The target is a toxin from Planctomycetia, or possibly one domain of it.

Target sequence: MEGHLTGSYLVRAYRPAFQEARKLLPRQRDFAELRRHALKLRFWPENHPETEDGQVLDLDWSWVRSLSGKNIGELRIGDTIAGHDNLRVIFFVPQEKTKPPIIWVLAAFQKKRDDFSKA

Starting minibinder sequence: MSAEELRRIAEPLYRLLADSGLSALEQKAFVSWVAPRLQQGEPLEEVKRAGREALSVPVDAARLDAAIAEVHRRLLASGAGEPTVDFEREDDQ

The two are predicted to dock like this:
Amino acid sequence: MEGHLTGSYLVRAYRPAFQEARKLLPRQRDFAELRRHALKLRFWPENHPETEDGQVLDLDWSWVRSLSGKNIGELRIGDTIAGHDNLRVIFFVPQEKTKPPIIWVLAAFQKKRDDFSKA
Amino acid sequence: MSAEELRRIAEPLYRLLADSGLSALEQKAFVSWVAPRLQQGEPLEEVKRAGREALSVPVDAARLDAAIAEVHRRLLASGAGEPTVDFEREDDQ
């Protein structure tokens, strides 16, 4: 399939993160939309996010600052899915690579604007 | 294992991290990074060392080690199996 991109990474989800995402987006089509965004991580460039293949790596992400040097990132999903904006996917890119290499989805949740409004 | 079960199992870590200065996102990220490593059998002492290295925020190392050890004990008691699923297949195994 010449027009079909194959990423070099497997993307696996920690089971609690998978369950949390299903709870947040219980309709299958909404969950599938979240999954499509997260699966872009299959195309993660090894050790070098400078790859200019923009269509594959059009990711809005950054490292999680407080977890220095552990390759834990935050993927921001720009789309609103089922009324949930500010969706975030936490992922981990192991430094030591298996064959094939694996990226872990650690968490998937909505980041609320006003978390301080809770009792 | 469900998200609710993980929250209960990882309570010792969340209790410690509540006073650490980490945001809720950072706490969740740390817990969800530590727990599956323990589930897949990485040696406890290596996970402890990795945890101390990962946290830039001042956290009492002895308390962190103890919290990770307690999460390990709870994970073993839970009988949790394979920690991850292939995300493309969406099966909740």

All structures and binding changes here are a computer model's predictions, not measurements.

## Ala35Ile and Val85Ile

Is the candidate carrying Ala35Ile and Val85Ile a better binder than the starting design? No, it is predicted to be far poorer. Position 35, in the binder's second helix, still touches target Tyr14, but binder Met1 and Leu6 lose that ring. In the binder's tail, Ile85 keeps its backbone hydrogen bond to target Ala13 but loses Phe18. Extra bulk may crowd either site, and the starting design remains the current lead.

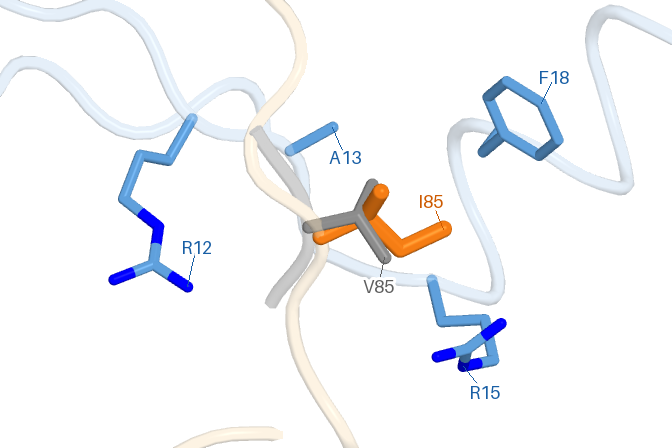
Val85Ile beside target Arg12, Ala13, Arg15 and Phe18, with the old side chain gray, the new one orange and target residues blue. Each close-up shows one of several predicted models, with close polar atoms joined by dashes; the discussion ignores those that don't recur across predictions.

## Gln39Ile and Pro83Ser

Do Gln39Ile and Pro83Ser improve or worsen binding? They worsen predicted binding greatly. Gln39, in the second helix, hydrogen-bonds to target Tyr14, which isoleucine can touch but cannot bond with. In the tail, Ser83 keeps the backbone bond to target Arg15 but gives up proline's contact with Tyr14. Both replacements take something from the same tyrosine, so neither can be singled out.

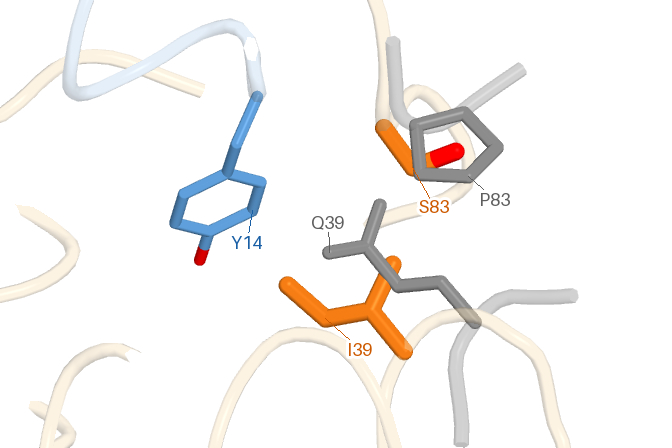
Pro83Ser and Gln39Ile, shown with target Tyr14.

## Gln39Ser and Leu55Thr

Does the binder hold the target better with Gln39Ser and Leu55Thr? No, it is predicted to do far worse. The model cannot place this candidate reliably, so there are no new contacts to explain the result. Before the change, Gln39 bonds to target Tyr14, while Leu55, in the loop after the third helix, only grazes target Ser66 and Leu67.

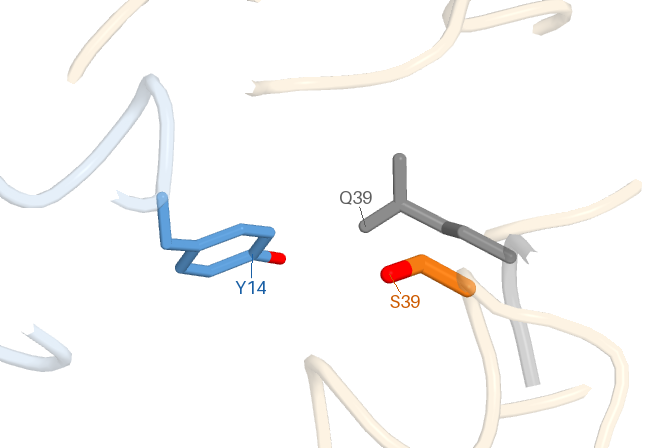
Gln39Ser, shown with target Tyr14.

## Phe30Tyr and Pro36Phe

Are Phe30Tyr and Pro36Phe predicted to strengthen or weaken binding? They are predicted to strengthen it, and this candidate becomes the current lead. Both lie in the second helix. Tyr30 rests against target Leu67, as phenylalanine did. Phe36 keeps proline's contacts with target Tyr14 and Trp104 and also reaches Phe92 and Leu106. Filling this hydrophobic patch is the likelier source of the gain, and removing a mid-helix proline may help, though the replacements arrive together.

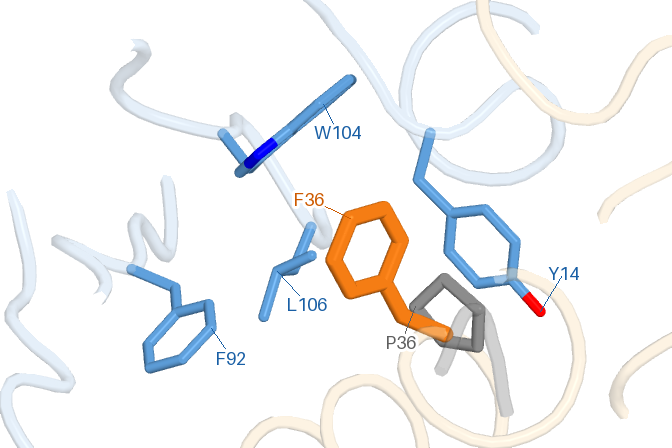
Pro36Phe among target Tyr14, Phe92, Trp104 and Leu106.

## Ser56Asp and Thr84Val

Is the candidate with Ser56Asp and Thr84Val better, worse or tied? It ties with the current lead in the prediction. Loop residue Asp56 stays against target Ser66, bonds to its backbone and adds a hydrogen bond to Ser68. In the tail, Val84 loses threonine's hydrogen bond to target Arg12, but gains a backbone bond to Arg15 and still touches Trp104. The exchanges bring no net benefit, and neither replacement is kept.

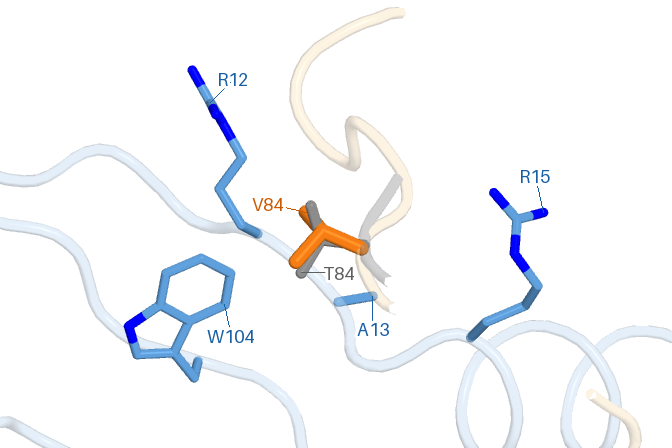
Thr84Val near target Arg12, Ala13, Arg15 and Trp104.

## Glu53Lys

Does Glu53Lys make a better binder than the current lead? No, the two are predicted to be on par. Glu53, in the third helix, forms a salt bridge with target Lys70, whereas Lys53 hardly reaches Lys70 or Ser68. Reversing the charge costs nothing evident, perhaps because water competes for this pairing and a flexible lysine can turn away.

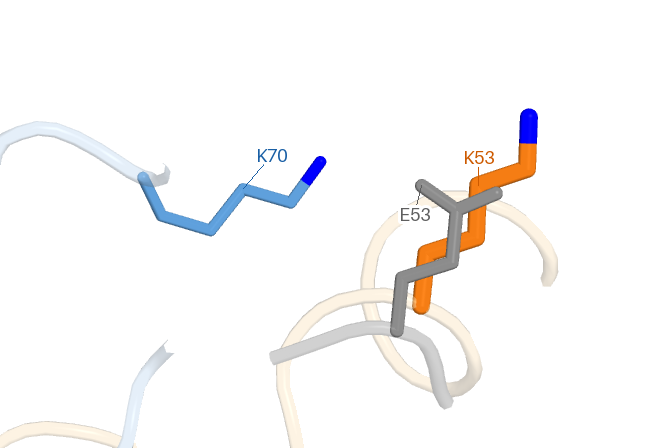
Glu53Lys, shown with target Lys70.

## Ala29Met

Does Ala29Met improve or worsen binding? It worsens modelled binding by a large margin. Ala29, in the second helix, sits against target Ile90. Methionine keeps that contact and reaches Val64, but nearby binder Leu25 loses target Arg88 and Ile90. A hydrophobic side chain suits this surface chemically, so the likely trouble is size: the helix seems to need a small residue here to sit close.

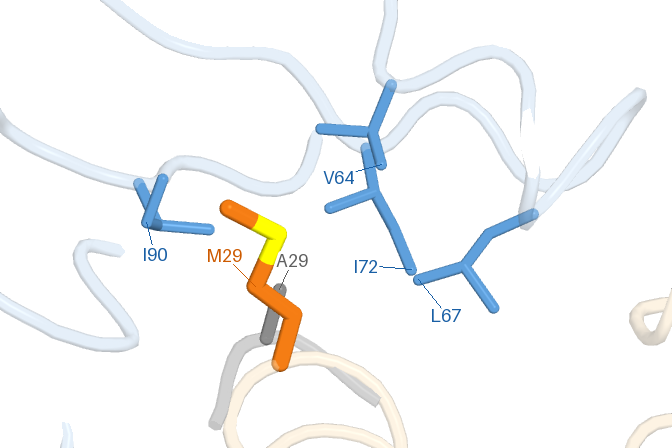
Ala29Met among target Val64, Leu67, Ile72 and Ile90.

## Phe36Ala and Glu82Asp

Does the binder do better with Phe36Ala and Glu82Asp? No, the prediction is worse. Ala36 still touches target Tyr14 and Trp104 but falls short of Phe92 and Leu106. In the tail, Asp82 makes the same backbone bond to target Arg15 as glutamate. The emptied hydrophobic patch is therefore the more plausible cause, although the pair leaves that unproven.

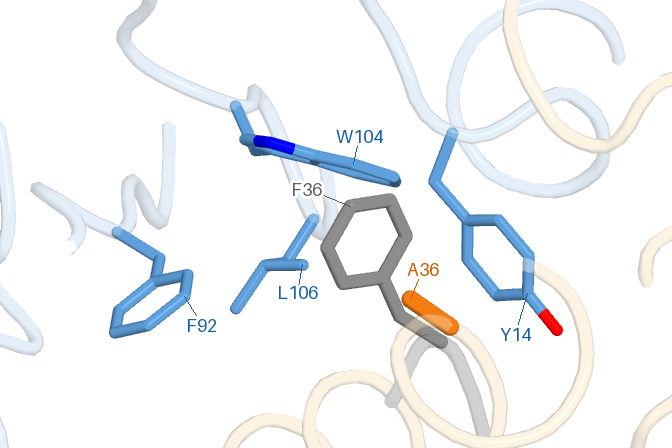
Phe36Ala among target Tyr14, Phe92, Trp104 and Leu106.

## Thr84Val

Is Thr84Val alone expected to strengthen or weaken binding? Neither; predicted binding stays about the same. Valine resembles threonine in shape and keeps the contact with target Trp104. Lacking a hydroxyl, it drops the hydrogen bond to Arg12, while its backbone bonds to Arg15. The threonine hydroxyl appears dispensable.

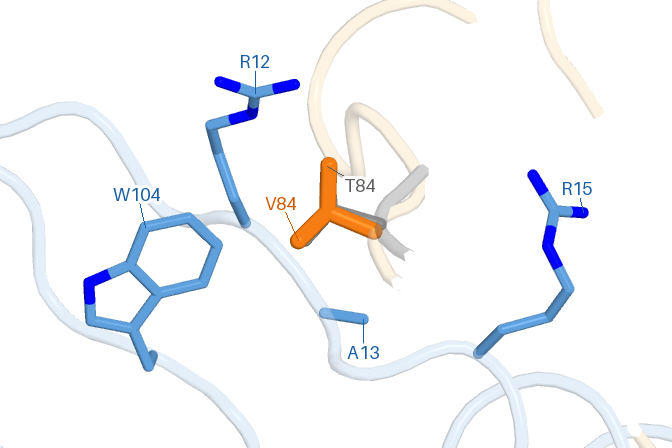
Thr84Val beside target Arg12, Ala13, Arg15 and Trp104.

## Phe36Met

Would Phe36Met be called better, worse or a tie? The model calls it a tie. Methionine covers target Tyr14, Trp104 and Leu106, missing only Phe92, and binder Ser32 regains a hydrogen bond to the Leu106 backbone. Taken with the alanine candidate, this suggests that position 36 needs hydrophobic bulk more than an aromatic ring. The current lead keeps Phe36.

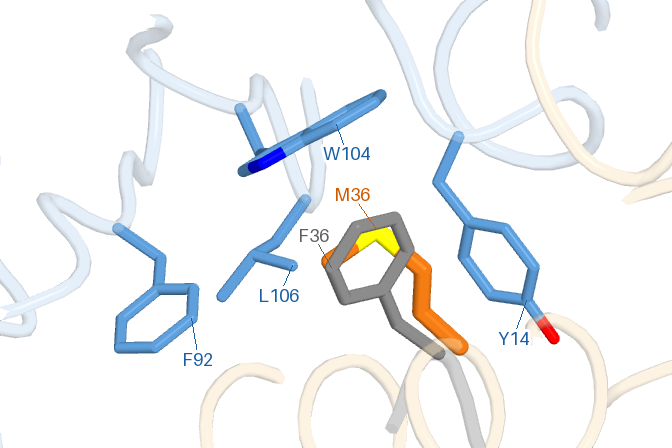
Phe36Met among target Tyr14, Phe92, Trp104 and Leu106.

## Thr84Phe

Is the Thr84Phe candidate a better binder than the current lead? No, their predicted binding is comparable. The ring lies against target Tyr14 as well as Trp104, but the hydrogen bond to Arg12 disappears. With threonine, valine and phenylalanine all faring alike, this tail position seems indifferent to both size and polarity.

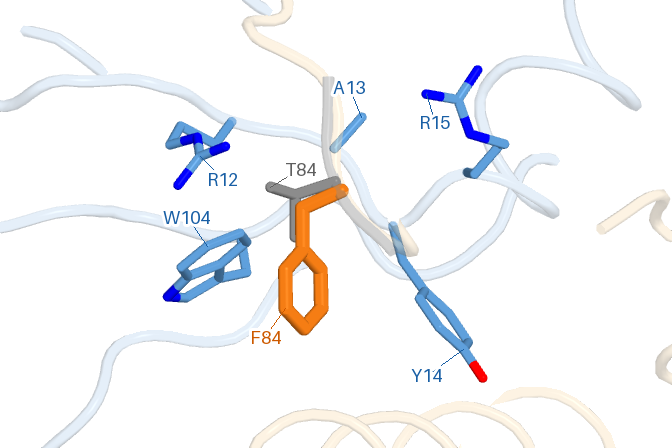
Thr84Phe near target Arg12, Ala13, Tyr14, Arg15 and Trp104.

## Val85Met

Does Val85Met help or harm binding? Neither; it looks neutral in the model. Met85 preserves the backbone bond to target Ala13 and the contacts with Arg15 and Phe18, though it otherwise touches Ala13 less. Binder Thr84 and Phe87 lose hydrogen bonds to target Arg12 and Arg35, respectively. A flexible side chain apparently fits here without adding anything.

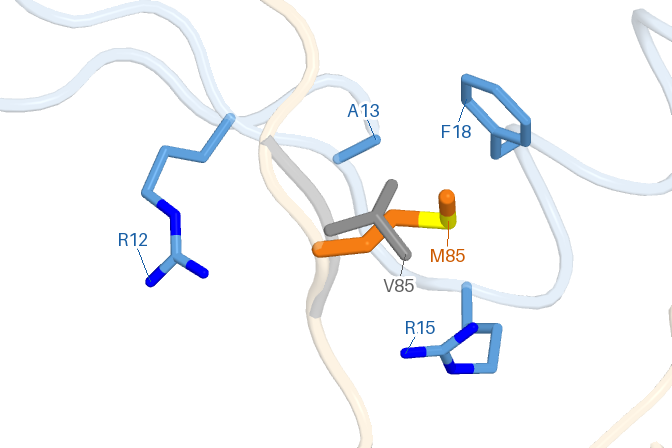
Val85Met beside target Arg12, Ala13, Arg15 and Phe18.

## Ala35Glu

Does the binder engage the target better with Ala35Glu? No, computed binding is worse. Glutamate still touches target Tyr14 but gains no salt bridge, and in the first helix, binder Leu6 loses Tyr14 while Ala3 loses target Glu20. The earlier Ile35 candidate also parts Leu6 from Tyr14. Larger side chains here may nudge the first helix away, and an unpaired charge could add to the cost.

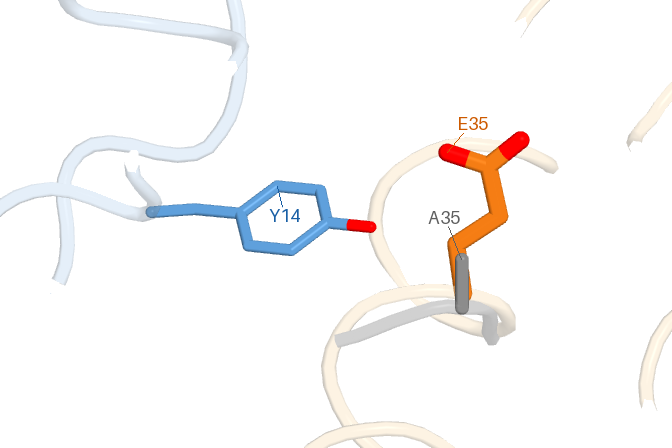
Ala35Glu, shown with target Tyr14.

## Val85Met and Phe87Asn

Are Val85Met and Phe87Asn predicted to strengthen or weaken binding? Neither; the prediction barely moves. Binder Phe87 nestles among target residues including Val11, Phe18, Arg35, Ala38 and Leu39, whereas the small, polar Asn87 only brushes Arg12 and Ala13. The tail shifts: Met85 moves to target Trp104, and the backbone bonds to Ala13 and Arg15 are lost. The contacts do not explain why this costs so little, but the tail may contribute less than its extensive footprint suggests.

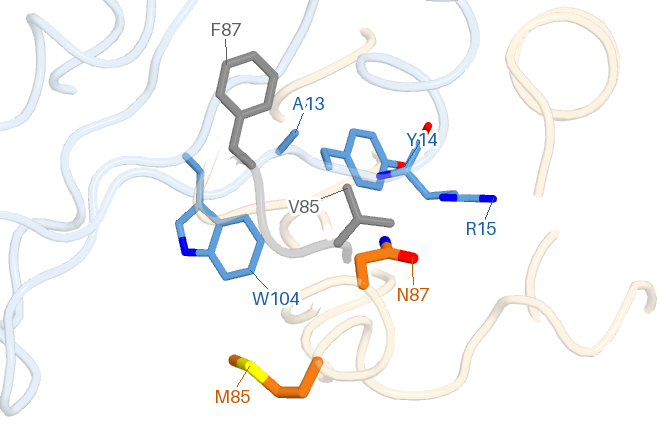
Phe87Asn and Val85Met with target Ala13, Tyr14, Arg15 and Trp104, the old binder overlaid on the new pose.

## Tyr30Ile and Val85Met

Do Tyr30Ile and Val85Met come out better, worse or level? They come out level in predicted binding. Ile30 leans on target Leu67 just as tyrosine does, and Met85 keeps its hold on Ala13, Arg15 and Phe18. Since Val85Met is neutral alone, position 30 seems to need neither a ring nor a hydroxyl to cover that leucine.

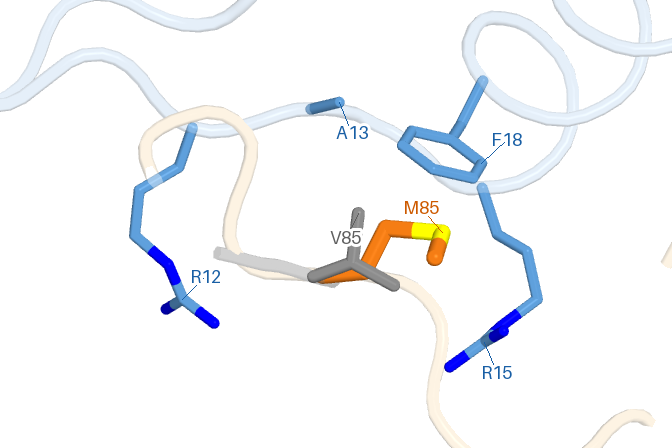
Val85Met near target Arg12, Ala13, Arg15 and Phe18.

## Ala29Tyr

Does Ala29Tyr give a better binder than the current lead? No, it gives a poorer one in the model. Tyrosine keeps target Ile90, adds Val64 and Phe109, and hydrogen-bonds to Glu74. Yet binder Leu25 again loses target Arg88 and Ile90, and binder Lys28 loses target Ala107. As with methionine, the added bulk seems to unseat its neighbors. The new hydrogen bond may be why tyrosine costs less.

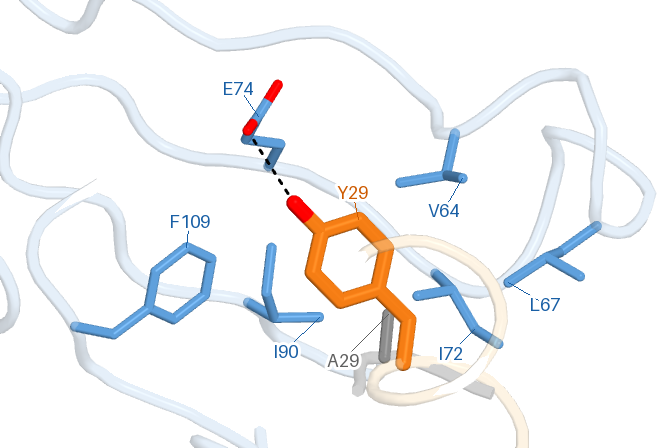
Ala29Tyr among target Val64, Leu67, Ile72, Glu74, Ile90 and Phe109.

## Gln40Met

Does Gln40Met improve or worsen binding? It improves predicted binding, and this candidate becomes the current lead. Gln40, in the second helix, makes only glancing contact with target Trp104, while methionine settles against it. A flexible nonpolar chain probably suits the tryptophan ring better than an amide does, extending the hydrophobic contact made by binder Phe36 a turn away.

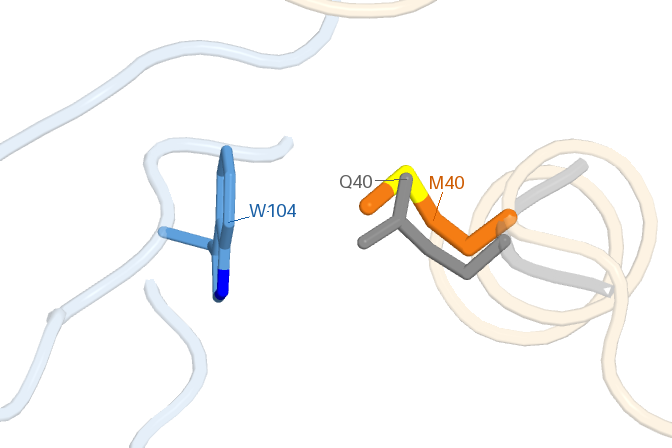
Gln40Met, shown with target Trp104.

## Leu6Trp and Val85Trp

Does the binder fare better with Leu6Trp and Val85Trp? No, it is expected to bind worse. In the first helix, Leu6 touches target Tyr14 and Pro16, but Trp6 keeps only Pro16, and binder Ala3 loses target Glu20. Trp85 retains its backbone bond to target Ala13 and its contacts with Arg15 and Phe18. The visible losses point toward position 6, though either large ring could be responsible.

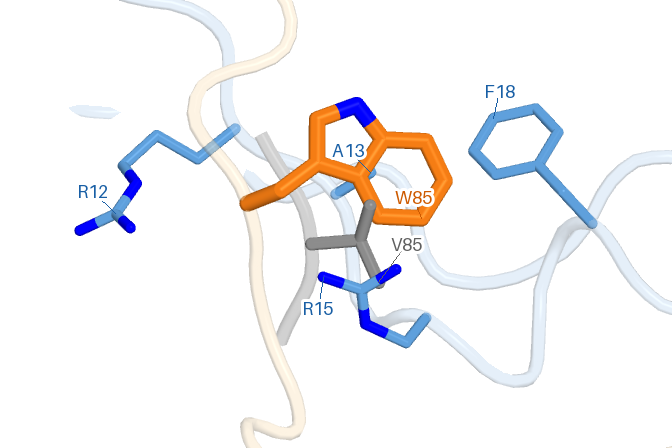
Val85Trp beside target Arg12, Ala13, Arg15 and Phe18.

## Gln39Ser and Glu82Asp

Are Gln39Ser and Glu82Asp predicted to strengthen or weaken binding? Neither; it is predicted to hold steady, and the current lead stays. Ser39 still touches and hydrogen-bonds to target Tyr14, and Asp82 keeps the backbone bond to Arg15. Serine can apparently stand in for glutamine here, so the earlier Gln39Ser result may reflect Leu55Thr or the different background. Asp82 passing quietly also supports alanine as the cause of the loss in the Phe36Ala candidate.

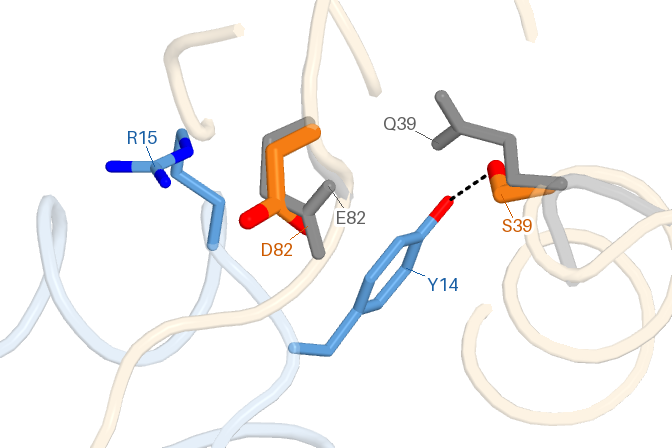
Gln39Ser and Glu82Asp, shown with target Tyr14 and Arg15.

## What does this target want from a binder?

The best design carries Phe30Tyr, Pro36Phe and Gln40Met. It is predicted to bind far better than the starting design, with a confidently modelled interface.

Its sequence is: MSAEELRRIAEPLYRLLADSGLSALEQKAYVSWVAFRLQMGEPLEEVKRAGREALSVPVDAARLDAAIAEVHRRLLASGAGEPTVDFEREDDQ

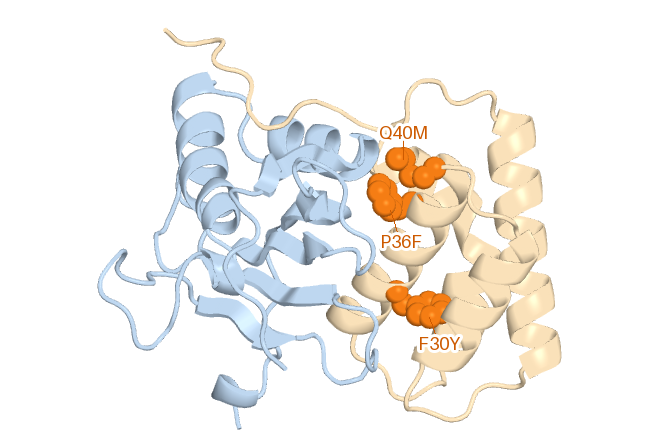
The whole final complex, with the target pale blue, the binder pale orange and the side chains that differ from the start as orange spheres.

The predictions favor a second helix that lays hydrophobic side chains across target Tyr14, Phe92, Trp104 and Leu106. That means phenylalanine or methionine at binder position 36, methionine at 40, and probably a hydrogen-bonding residue at 39 for Tyr14. Position 30 accepts aromatic or aliphatic cover for target Leu67. Binder Leu25, Lys28 and Trp33 also line the interface, but are never varied.

The model prefers alanine at binder positions 29 and 35, where larger residues appear to displace neighboring contacts, even when they add their own. Shrinking position 36 is best avoided, and keeping Leu6 against target Tyr14 looks prudent. The charge at binder position 53 and the tail side chains at 82, 84 and 87 appear to matter little, and 85 accepts valine or methionine. Predicted gains come chiefly from covering the target's hydrophobic patch while leaving the helix room to sit close.